# Side-chain substitutions in a nanobody directed at ArsD

The site on ArsD, an arsenical resistance operon repressor from Lactobacillaceae, posed the problem of recognizing a surface with little charge to pair with. Its helices and loops offered mainly aliphatic side chains, a few amides and exposed backbone.

Target sequence: MKKINIYEAALCCPTGVCGPSVNPELIRLTAQAKVINQSADVRVLRRNLAQNPNAFVREQRVADLIAAQGISVLPVTIVDNVVVKQGAYPTTAEMEAYSGFDLRASV

Starting nanobody (VHH, 117 residues): QLQLVESGGGLVQAGGSLRLSCTASGSAIYMGWFRQGPGKEREFVAGIEVGSGSTYYVDSVKGRFTISRDNAKNTLYLQMNSLKSEDTAVYYCAALQQARGRLQFHWGKGTRVTVSS

Backbone model:
């Protein structure tokens, strides 16, 4: 099973919808993760600093980045134990490359 | 070793207010409040990034709770207004510390808040 781990800044609304507030990037990411997670072959896992702080300490690569650069390094994406992106969420093209899925219809 | 000492919990009527305090023995890059209600998992309530001052809230407390920090006193606050029975929980202070090239997360012992209807 391939794992796409996304370690995120302190967000109260990871879906991108928080009452009247809308974040289109997080809505897109949430929808793409749902599509990918229907497969048995790939899993998207999201860790939020506010809600899952222990996960950030337990992942040494993320902990080291935060210790060196601060919280501004988030979000950090790890695919199969390799840091593949930091400072921004993966784009649709990047999520396709990581997962092997065609995701354009699921946006 | 960061120490976190909470205070300000108690019994209050629904619609009332409480102010929680948490004094830290050292610096942190992120501080927050979590709570654990009866028979529930511990959940995020509010957080603050120390450097930027950016604040974050779970949806259920937005507009009712305010997180703040007094840098000179190294003290985190949670002003809780318009309290509801579902706010009844043990409230935990938490801090993410960057020290000696390491990242560490610390919990306080908690302070109990009971909201009666």
């Amino acid at each position: 099973m391939k794992k796409i781990n996304i370690y995120e800044a302190a967000l109260c609304c990871p879906t991108g919808v928080c009452g009247p507030s809308v974040n289109p990037e997080l809505i897109r990411l949430t929808a793409q993760a749902k599509v990918i997670n229907q497969s048995a072959d790939v899993r998207v896992l999201r860790r939020n600093l506010a809600q899952n702080p222990n996960a950030f300490v337990r992942e040494q690569r993320v902990a080291d980045l935060i210790a060196a650069q601060g919280i501004s390094v988030l979000p950090v994406t790890i695919v199969d134990n390799v840091v593949v992106k930091q400072g921004a969420y993966p784009t649709t093209a990047e999520m396709e490359a990581y997962s092997g899925f065609d995701l354009r219809a699921s946006v | 070793q960061l120490q976190l000492v909470e205070s300000g919990g108690g019994l209050v009527q629904a619609g009332g207010s409480l102010r929680l305090s948490c004094t830290a023995s050292g610096s942190a890059i992120y501080m927050g409040w979590f709570r654990q209600g009866p028979g529930k998992e511990r959940e995020f309530v509010a957080g603050i990034e120390v450097g930027s001052g950016s604040t974050y809230y779970v949806d259920s407390v937005k507009g009712r709770f305010t997180i703040s920090r007094d840098n000179a006193k190294n003290t985190l606050y949670l002003q809780m207004n318009s309290l509801k029975s579902e706010d009844t929980a043990v409230y935990y202070c938490a801090a993410l510390q960057q020290a000696r090239g390491r990242l560490q997360f610390h919990w306080g012992k908690g302070t109990r808040v009971t909201v009666s209807s």

Residues were numbered sequentially along each chain, without an antibody numbering scheme. All structures and binding outcomes were computed predictions, and none was measured. Each round modified the template, meaning the best design up to that point, and was compared with it.

Round 1. E49D shortened binder Glu49, which lay at the edge of contact with target Ile71. The E49D form was predicted to grip the target less tightly and was set aside. It could not be placed reliably, and the marginal original contact did little to explain the loss.

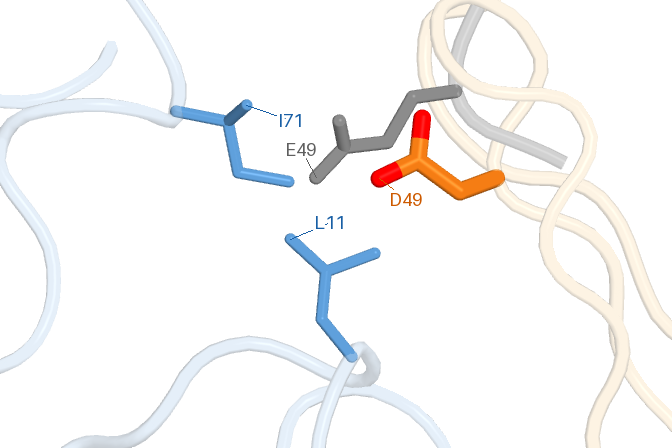
E49D beside target Leu11 and Ile71, with the old side chain in gray, the new one in orange and target residues in blue. These views use one predicted model apiece and draw its polar contacts as dashes; the text goes by what most predictions agree on, which may be fewer bonds.

Round 2. L103G/F105S replaced binder Leu103, which rested against target Ala63 and Ile66, and binder Phe105, which covered target Pro53. The prediction was a worse binder, and the template was kept. No dependable pose emerged. Removing two large nonpolar side chains probably cost packing against the helices, although their shares could not be separated.

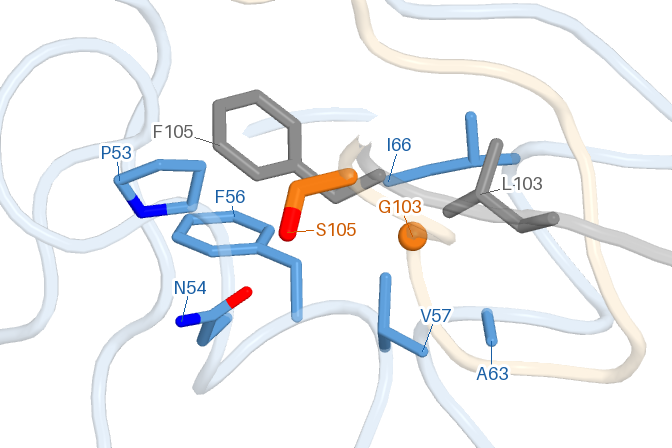
L103G/F105S laid onto the template's pose, with target Pro53, Asn54, Phe56, Val57, Ala63 and Ile66.

Round 3. I29Y/Q104W put aromatic rings in place of binder Ile29, which touched target Ile71, and binder Gln104, which grazed target Val57. The predicted effect on binding was a reduction, so neither was retained. The binding geometry was uncertain, and one or both rings may have been too bulky.

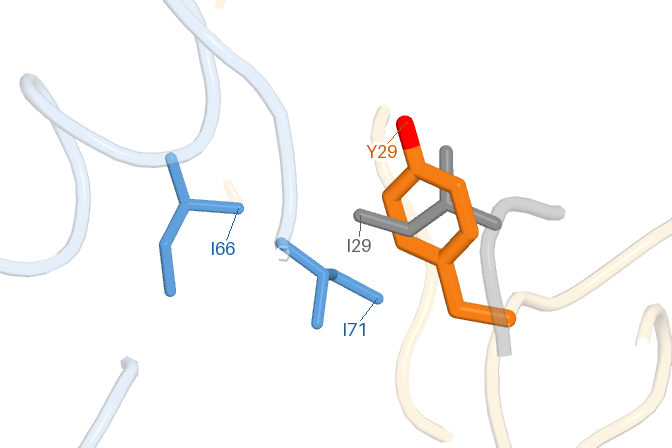
The I29Y substitution near target Ile66 and Ile71.

Round 4. Q98I replaced binder Gln98, which lay against target Ala67 and hydrogen-bonded to its backbone. The computed outcome for engagement of the target was a large improvement, and this variant became the template. Ile98 gave up the hydrogen bond but contacted both Ile66 and Ala67 of the target, while binder Leu103 gained target Val57. A branched hydrocarbon probably suited this nonpolar helix surface better than an amide, which is costly to remove from water.

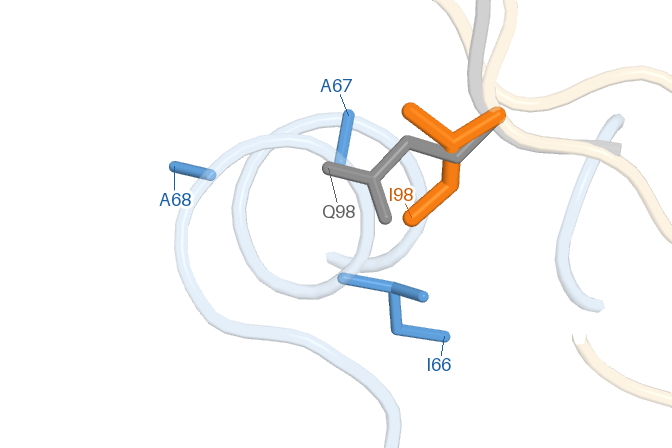
Q98I with target Ile66, Ala67 and Ala68.

Round 5. F105L exchanged the ring of binder Phe105, now against target Pro53 and Asn54, for a smaller aliphatic group. The nanobody ended up binding better in the prediction, and F105L was carried forward with Q98I. Leu105 kept both partners, although binder Ile29 lost contact with target Ile71. Leucine may have fitted more easily against the proline, but the contacts alone did not explain the gain.

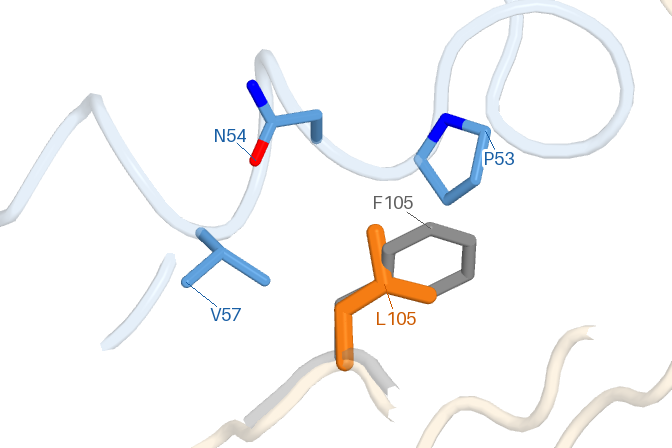
F105L with target Pro53, Asn54 and Val57.

Round 6. L103I moved the branch point of binder Leu103, which sat among target Phe56, Val57, Ala63 and Ile66. This form was predicted to grip far less tightly and was dropped. Ile103 reached only Ala63 and Ile66. Binder Tyr30 also lost its hydrogen bond to the backbone of target Ala50, and binder Tyr56 lost target Cys12. Because leucine and isoleucine are isomers, shape was the likely cause.

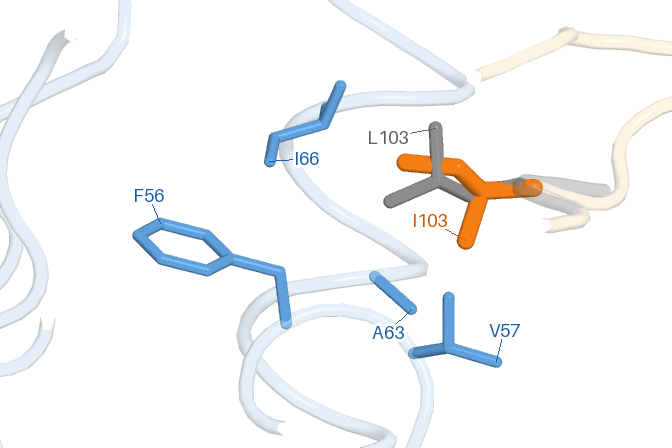
L103I with target Phe56, Val57, Ala63 and Ile66.

Round 7. Q104L removed the amide of binder Gln104, which only brushed target Val57. The prediction was essentially no change in binding, and the template stood. Leu104 made no persistent contact with the target, so its added hydrophobic surface presumably went unused.

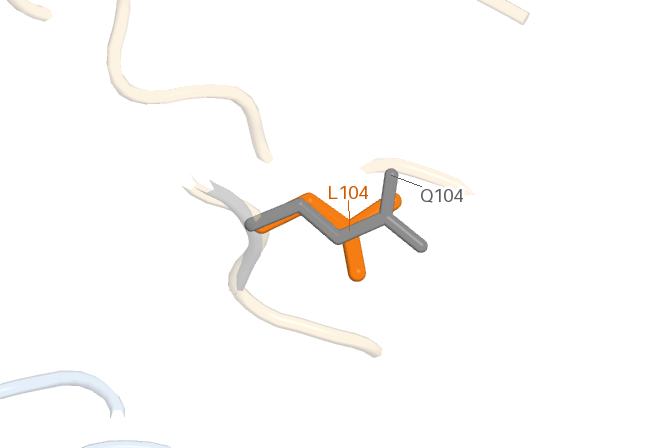
Q104L, with no target residue close enough to be drawn.

Round 8. L103V shortened binder Leu103 where it met target Phe56, Val57, Ala63 and Ile66. Judged against the template, the modelled effect on binding was a large reduction, and leucine was kept. No reliable complex was obtained. Valine, like isoleucine, branches next to the backbone, and it probably could not fill the space between these target residues as leucine did.

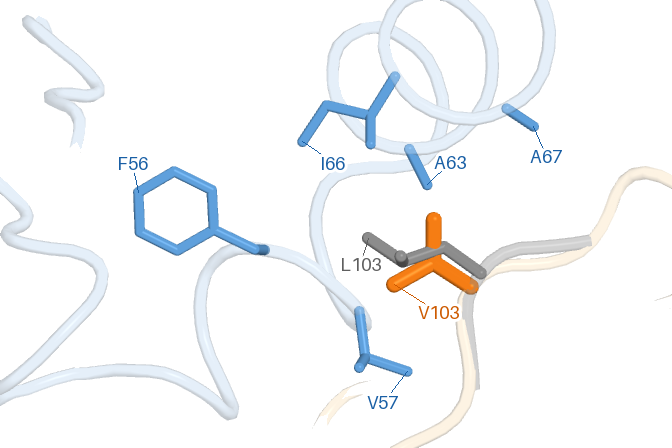
L103V with target Phe56, Val57, Ala63, Ile66 and Ala67.

Round 9. G47S added a small polar side chain at binder Gly47, which had no lasting target contact. Predicted engagement was about unchanged, and the substitution was not adopted. Ser47 just reached target Ala50, while binder Tyr30 gained target Leu49 and binder Phe34 lost target Gln51. There appeared to be room for serine but little for it to do.

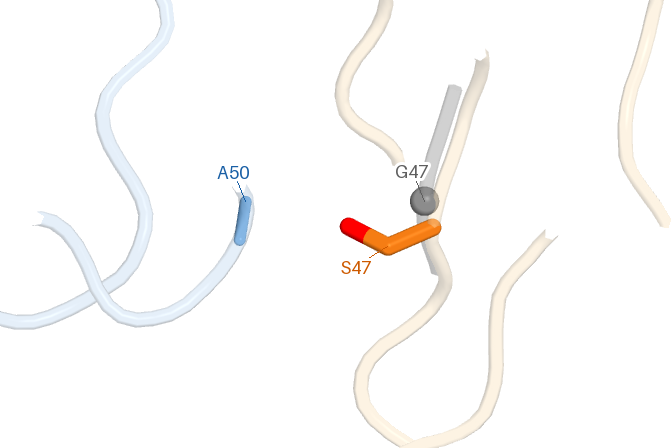
G47S beside target Ala50.

Round 10. I98L replaced binder Ile98, which lay on target Ile66 and Ala67, with its isomer. The nanobody ended up with far worse predicted binding, and isoleucine stayed. Leu98 held only Ala67. Elsewhere, binder Phe34, Glu49 and Leu96 parted from target Gln51, Ile71 and Leu49, respectively. Branching near the backbone seemed to bring this position against Ile66, the reverse of the shape preferred at binder position 103.

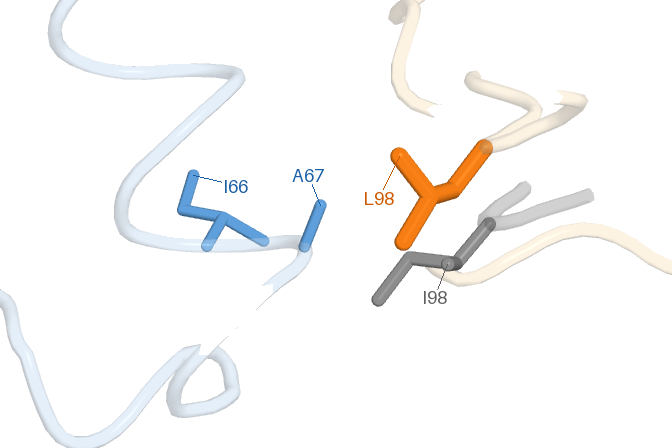
I98L with target Ile66 and Ala67.

Round 11. Y30K/Y56F altered two binder tyrosines. Tyr30 lay against target Ala50 and hydrogen-bonded to its backbone, while Tyr56 covered target Ala10, Leu11, Cys12 and Ala50. The computed result was a far worse binder, which was discarded. Its placement was unresolved. Exchanging a ring for a flexible, charged lysine was the more drastic change and the likelier cause, but this round did not isolate it.

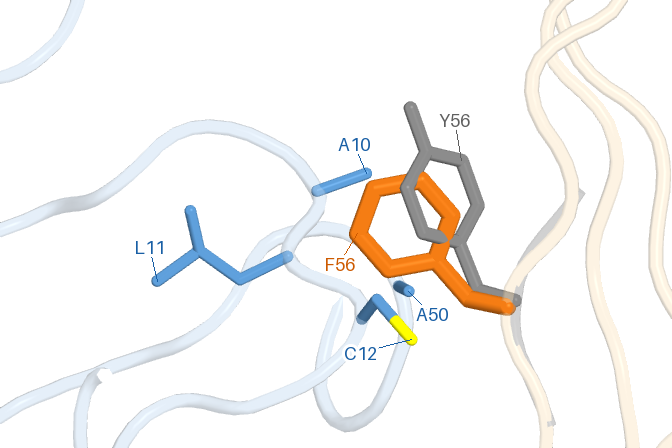
Y56F laid onto the template's pose, with target Ala10, Leu11, Cys12 and Ala50.

Round 12. L96W/L103V enlarged binder Leu96, which touched target Leu49, and shortened binder Leu103 beside target Phe56, Val57, Ala63 and Ile66. The expected effect on binding was a large reduction, and the template was retained. The variant had no well-defined pose. Since L103V alone had caused a large loss, nothing firm could be concluded about tryptophan.

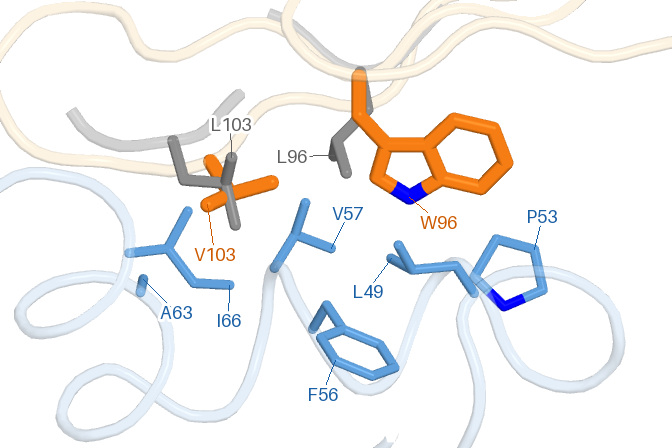
L96W/L103V with target Leu49, Pro53, Phe56, Val57, Ala63 and Ile66.

Round 13. Y56V removed the ring of binder Tyr56 from target Ala10, Leu11, Cys12 and Ala50. The modelled outcome for engagement was no appreciable change, and tyrosine remained. Val56 lost Ala50 but kept the other partners, and binder Ile29 regained target Ile71. This target loop apparently did not require an aromatic partner.

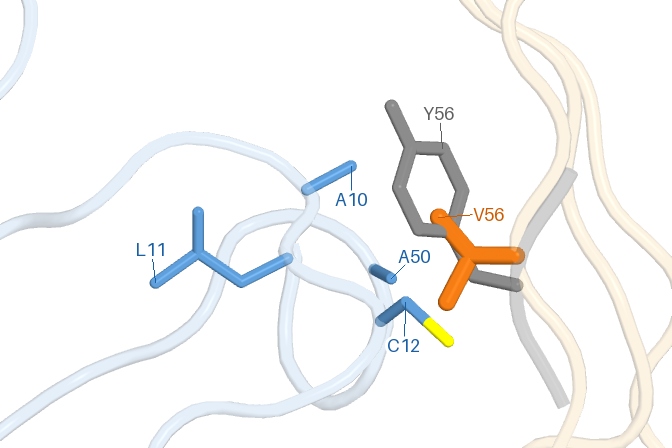
Y56V with target Ala10, Leu11, Cys12 and Ala50.

Round 14. Y56N/L105N placed amides at binder Tyr56, next to target Ala10, Leu11, Cys12 and Ala50, and at binder Leu105, next to target Pro53 and Asn54. This variant ended up binding far worse in the prediction and was not kept. No trustworthy arrangement was found. Loss of nonpolar cover over Pro53 was a plausible cause, though Asn56 may also have contributed.

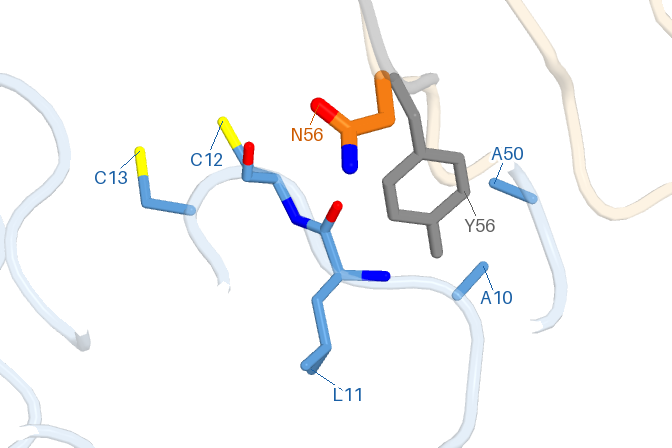
Y56N laid onto the template's pose, with target Ala10, Leu11, Cys12, Cys13 and Ala50.

Round 15. Y56R introduced a positive charge where binder Tyr56 met target Ala10, Leu11, Cys12 and Ala50. The Y56R form was predicted to grip about as tightly, leaving the template unchanged. Arg56 instead contacted target Pro14, Asn48 and Ala50 and hydrogen-bonded to target Gln51, while binder Tyr30 gained target Pro53. The long, flexible side chain seemed to find new partners that offset those it left.

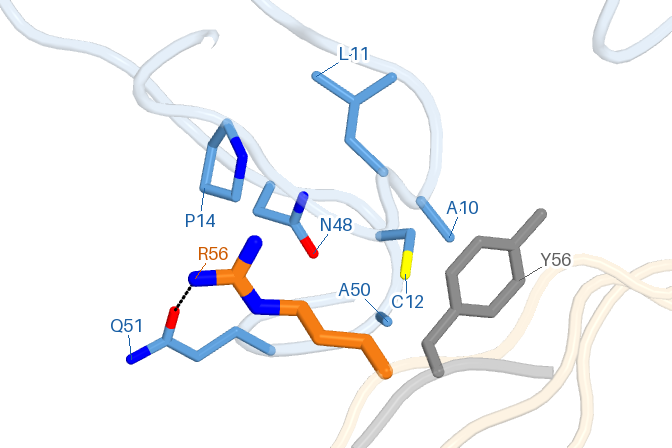
Y56R with target Ala10, Leu11, Cys12, Pro14, Asn48, Ala50 and Gln51.

Round 16. G101A added a methyl group to binder Gly101, which skimmed target Ala67. No real change in binding was predicted, and glycine was kept. Ala101 made the same marginal contact, suggesting that the methyl buried little surface.

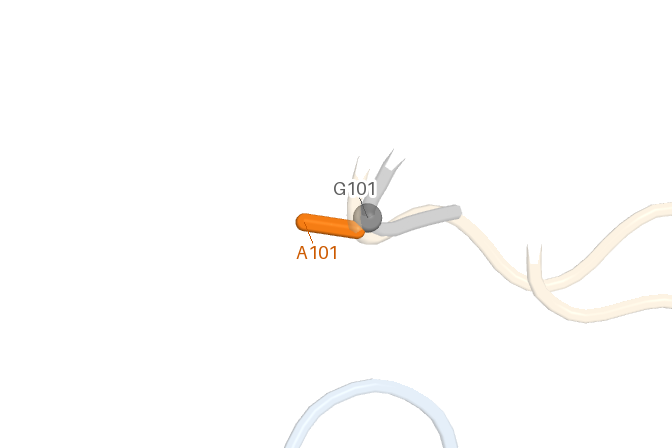
G101A, with no target residue near enough to be shown.

Round 17. L96Q put a polar side chain of similar size at binder Leu96, which rested on target Leu49. Relative to the template, the computed effect on binding was a large reduction, and the substitution was rejected. Gln96 still touched Leu49 and added a hydrogen bond to its backbone. However, binder Tyr30 lost its hydrogen bond to target Ala50, and binder Phe34 lost target Gln51. The new bond probably did not repay the cost of burying an amide and disturbing its neighbors.

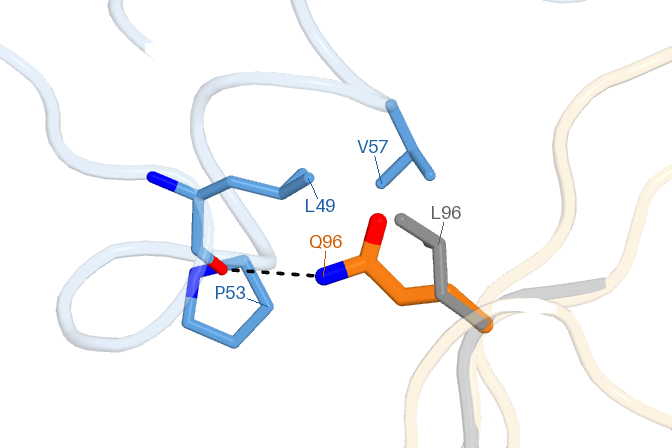
L96Q with target Leu49, Pro53 and Val57.

Round 18. E49M/Y56F removed the charge of binder Glu49, then against target Ile71, and the hydroxyl of binder Tyr56, against target Ala10, Leu11, Cys12 and Ala50. The predicted outcome for engagement was an improvement, and the pair entered the template. Binder Met49 contacted target Ala10 and Leu49, while binder Phe56 kept all the tyrosine's partners except Cys12. A less polar surface probably suited these target loops, but neither substitution was tested alone.

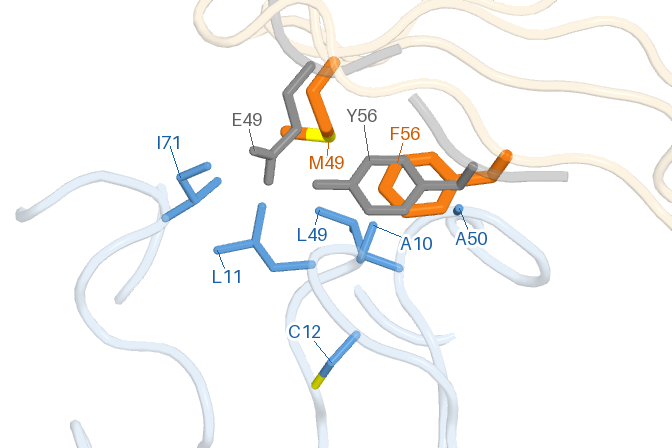
E49M/Y56F with target Ala10, Leu11, Cys12, Leu49, Ala50 and Ile71.

Round 19. R102W replaced binder Arg102, which scarcely reached target Ala67, with a large aromatic residue. The nanobody ended up with far worse predicted binding, and arginine was retained. Trp102 lay against target Gln69 and Gly70, so the local contacts did not explain the loss. Accommodating the rigid ring may have shifted the binder unfavorably.

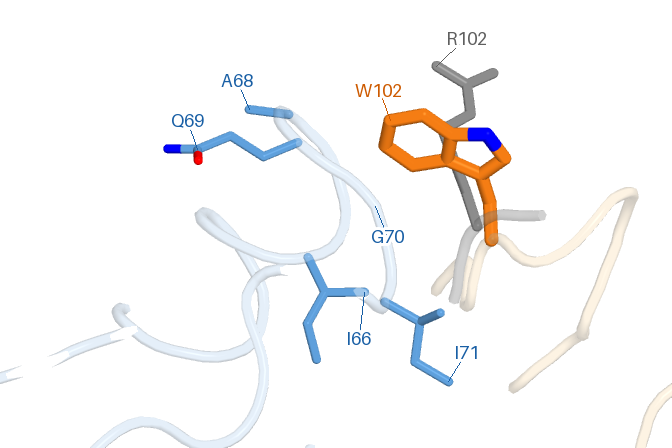
R102W, with the template laid onto the new pose, near target Ile66, Ala68, Gln69, Gly70 and Ile71.

The best design overall was that of round 18, carrying E49M/Y56F/Q98I/F105L. It was predicted to bind far better than the starting nanobody, and its interface was modelled with confidence.

Final sequence: QLQLVESGGGLVQAGGSLRLSCTASGSAIYMGWFRQGPGKEREFVAGIMVGSGSTFYVDSVKGRFTISRDNAKNTLYLQMNSLKSEDTAVYYCAALQIARGRLQLHWGKGTRVTVSS

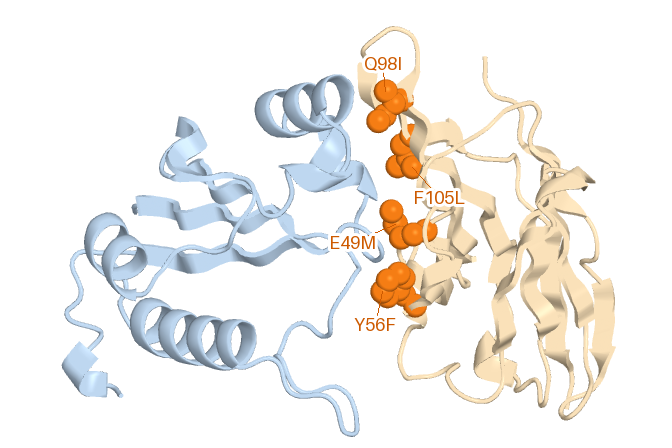
The final complex, with the target in pale blue, the binder in pale orange and side chains that differ from the start as orange spheres.

Taken together, the predictions favored closely fitted aliphatic side chains against this site. Binder Ile98 lay on target Ile66 and Ala67, and binder Leu103 reached target Phe56, Val57, Ala63 and Ile66. Neither accepted its isomer, so branching mattered as well as hydrophobicity. Leucine was also preferred to glutamine at binder position 96, against target Leu49 and Pro53, and to phenylalanine at binder position 105, against target Pro53 and Asn54.

Around the target loops, the favored design kept binder Tyr30 hydrogen-bonded to the backbone of target Ala50, with binder Phe44 on target Ala50 and Gln51 and binder Phe34 on nearby target Pro53. Binder Met49 and Phe56 were favored as a pair, although position 56 had also tolerated valine and arginine. The substitutions tried singly at peripheral binder positions 47, 101 and 104 offered nothing. The predictions argued against aspartate at binder position 49, tryptophan at 102 and shorter side chains at 103. At binder positions 96 and 98, they favored a well-fitted hydrocarbon over an amide, even when the amide made a hydrogen bond to the target's backbone.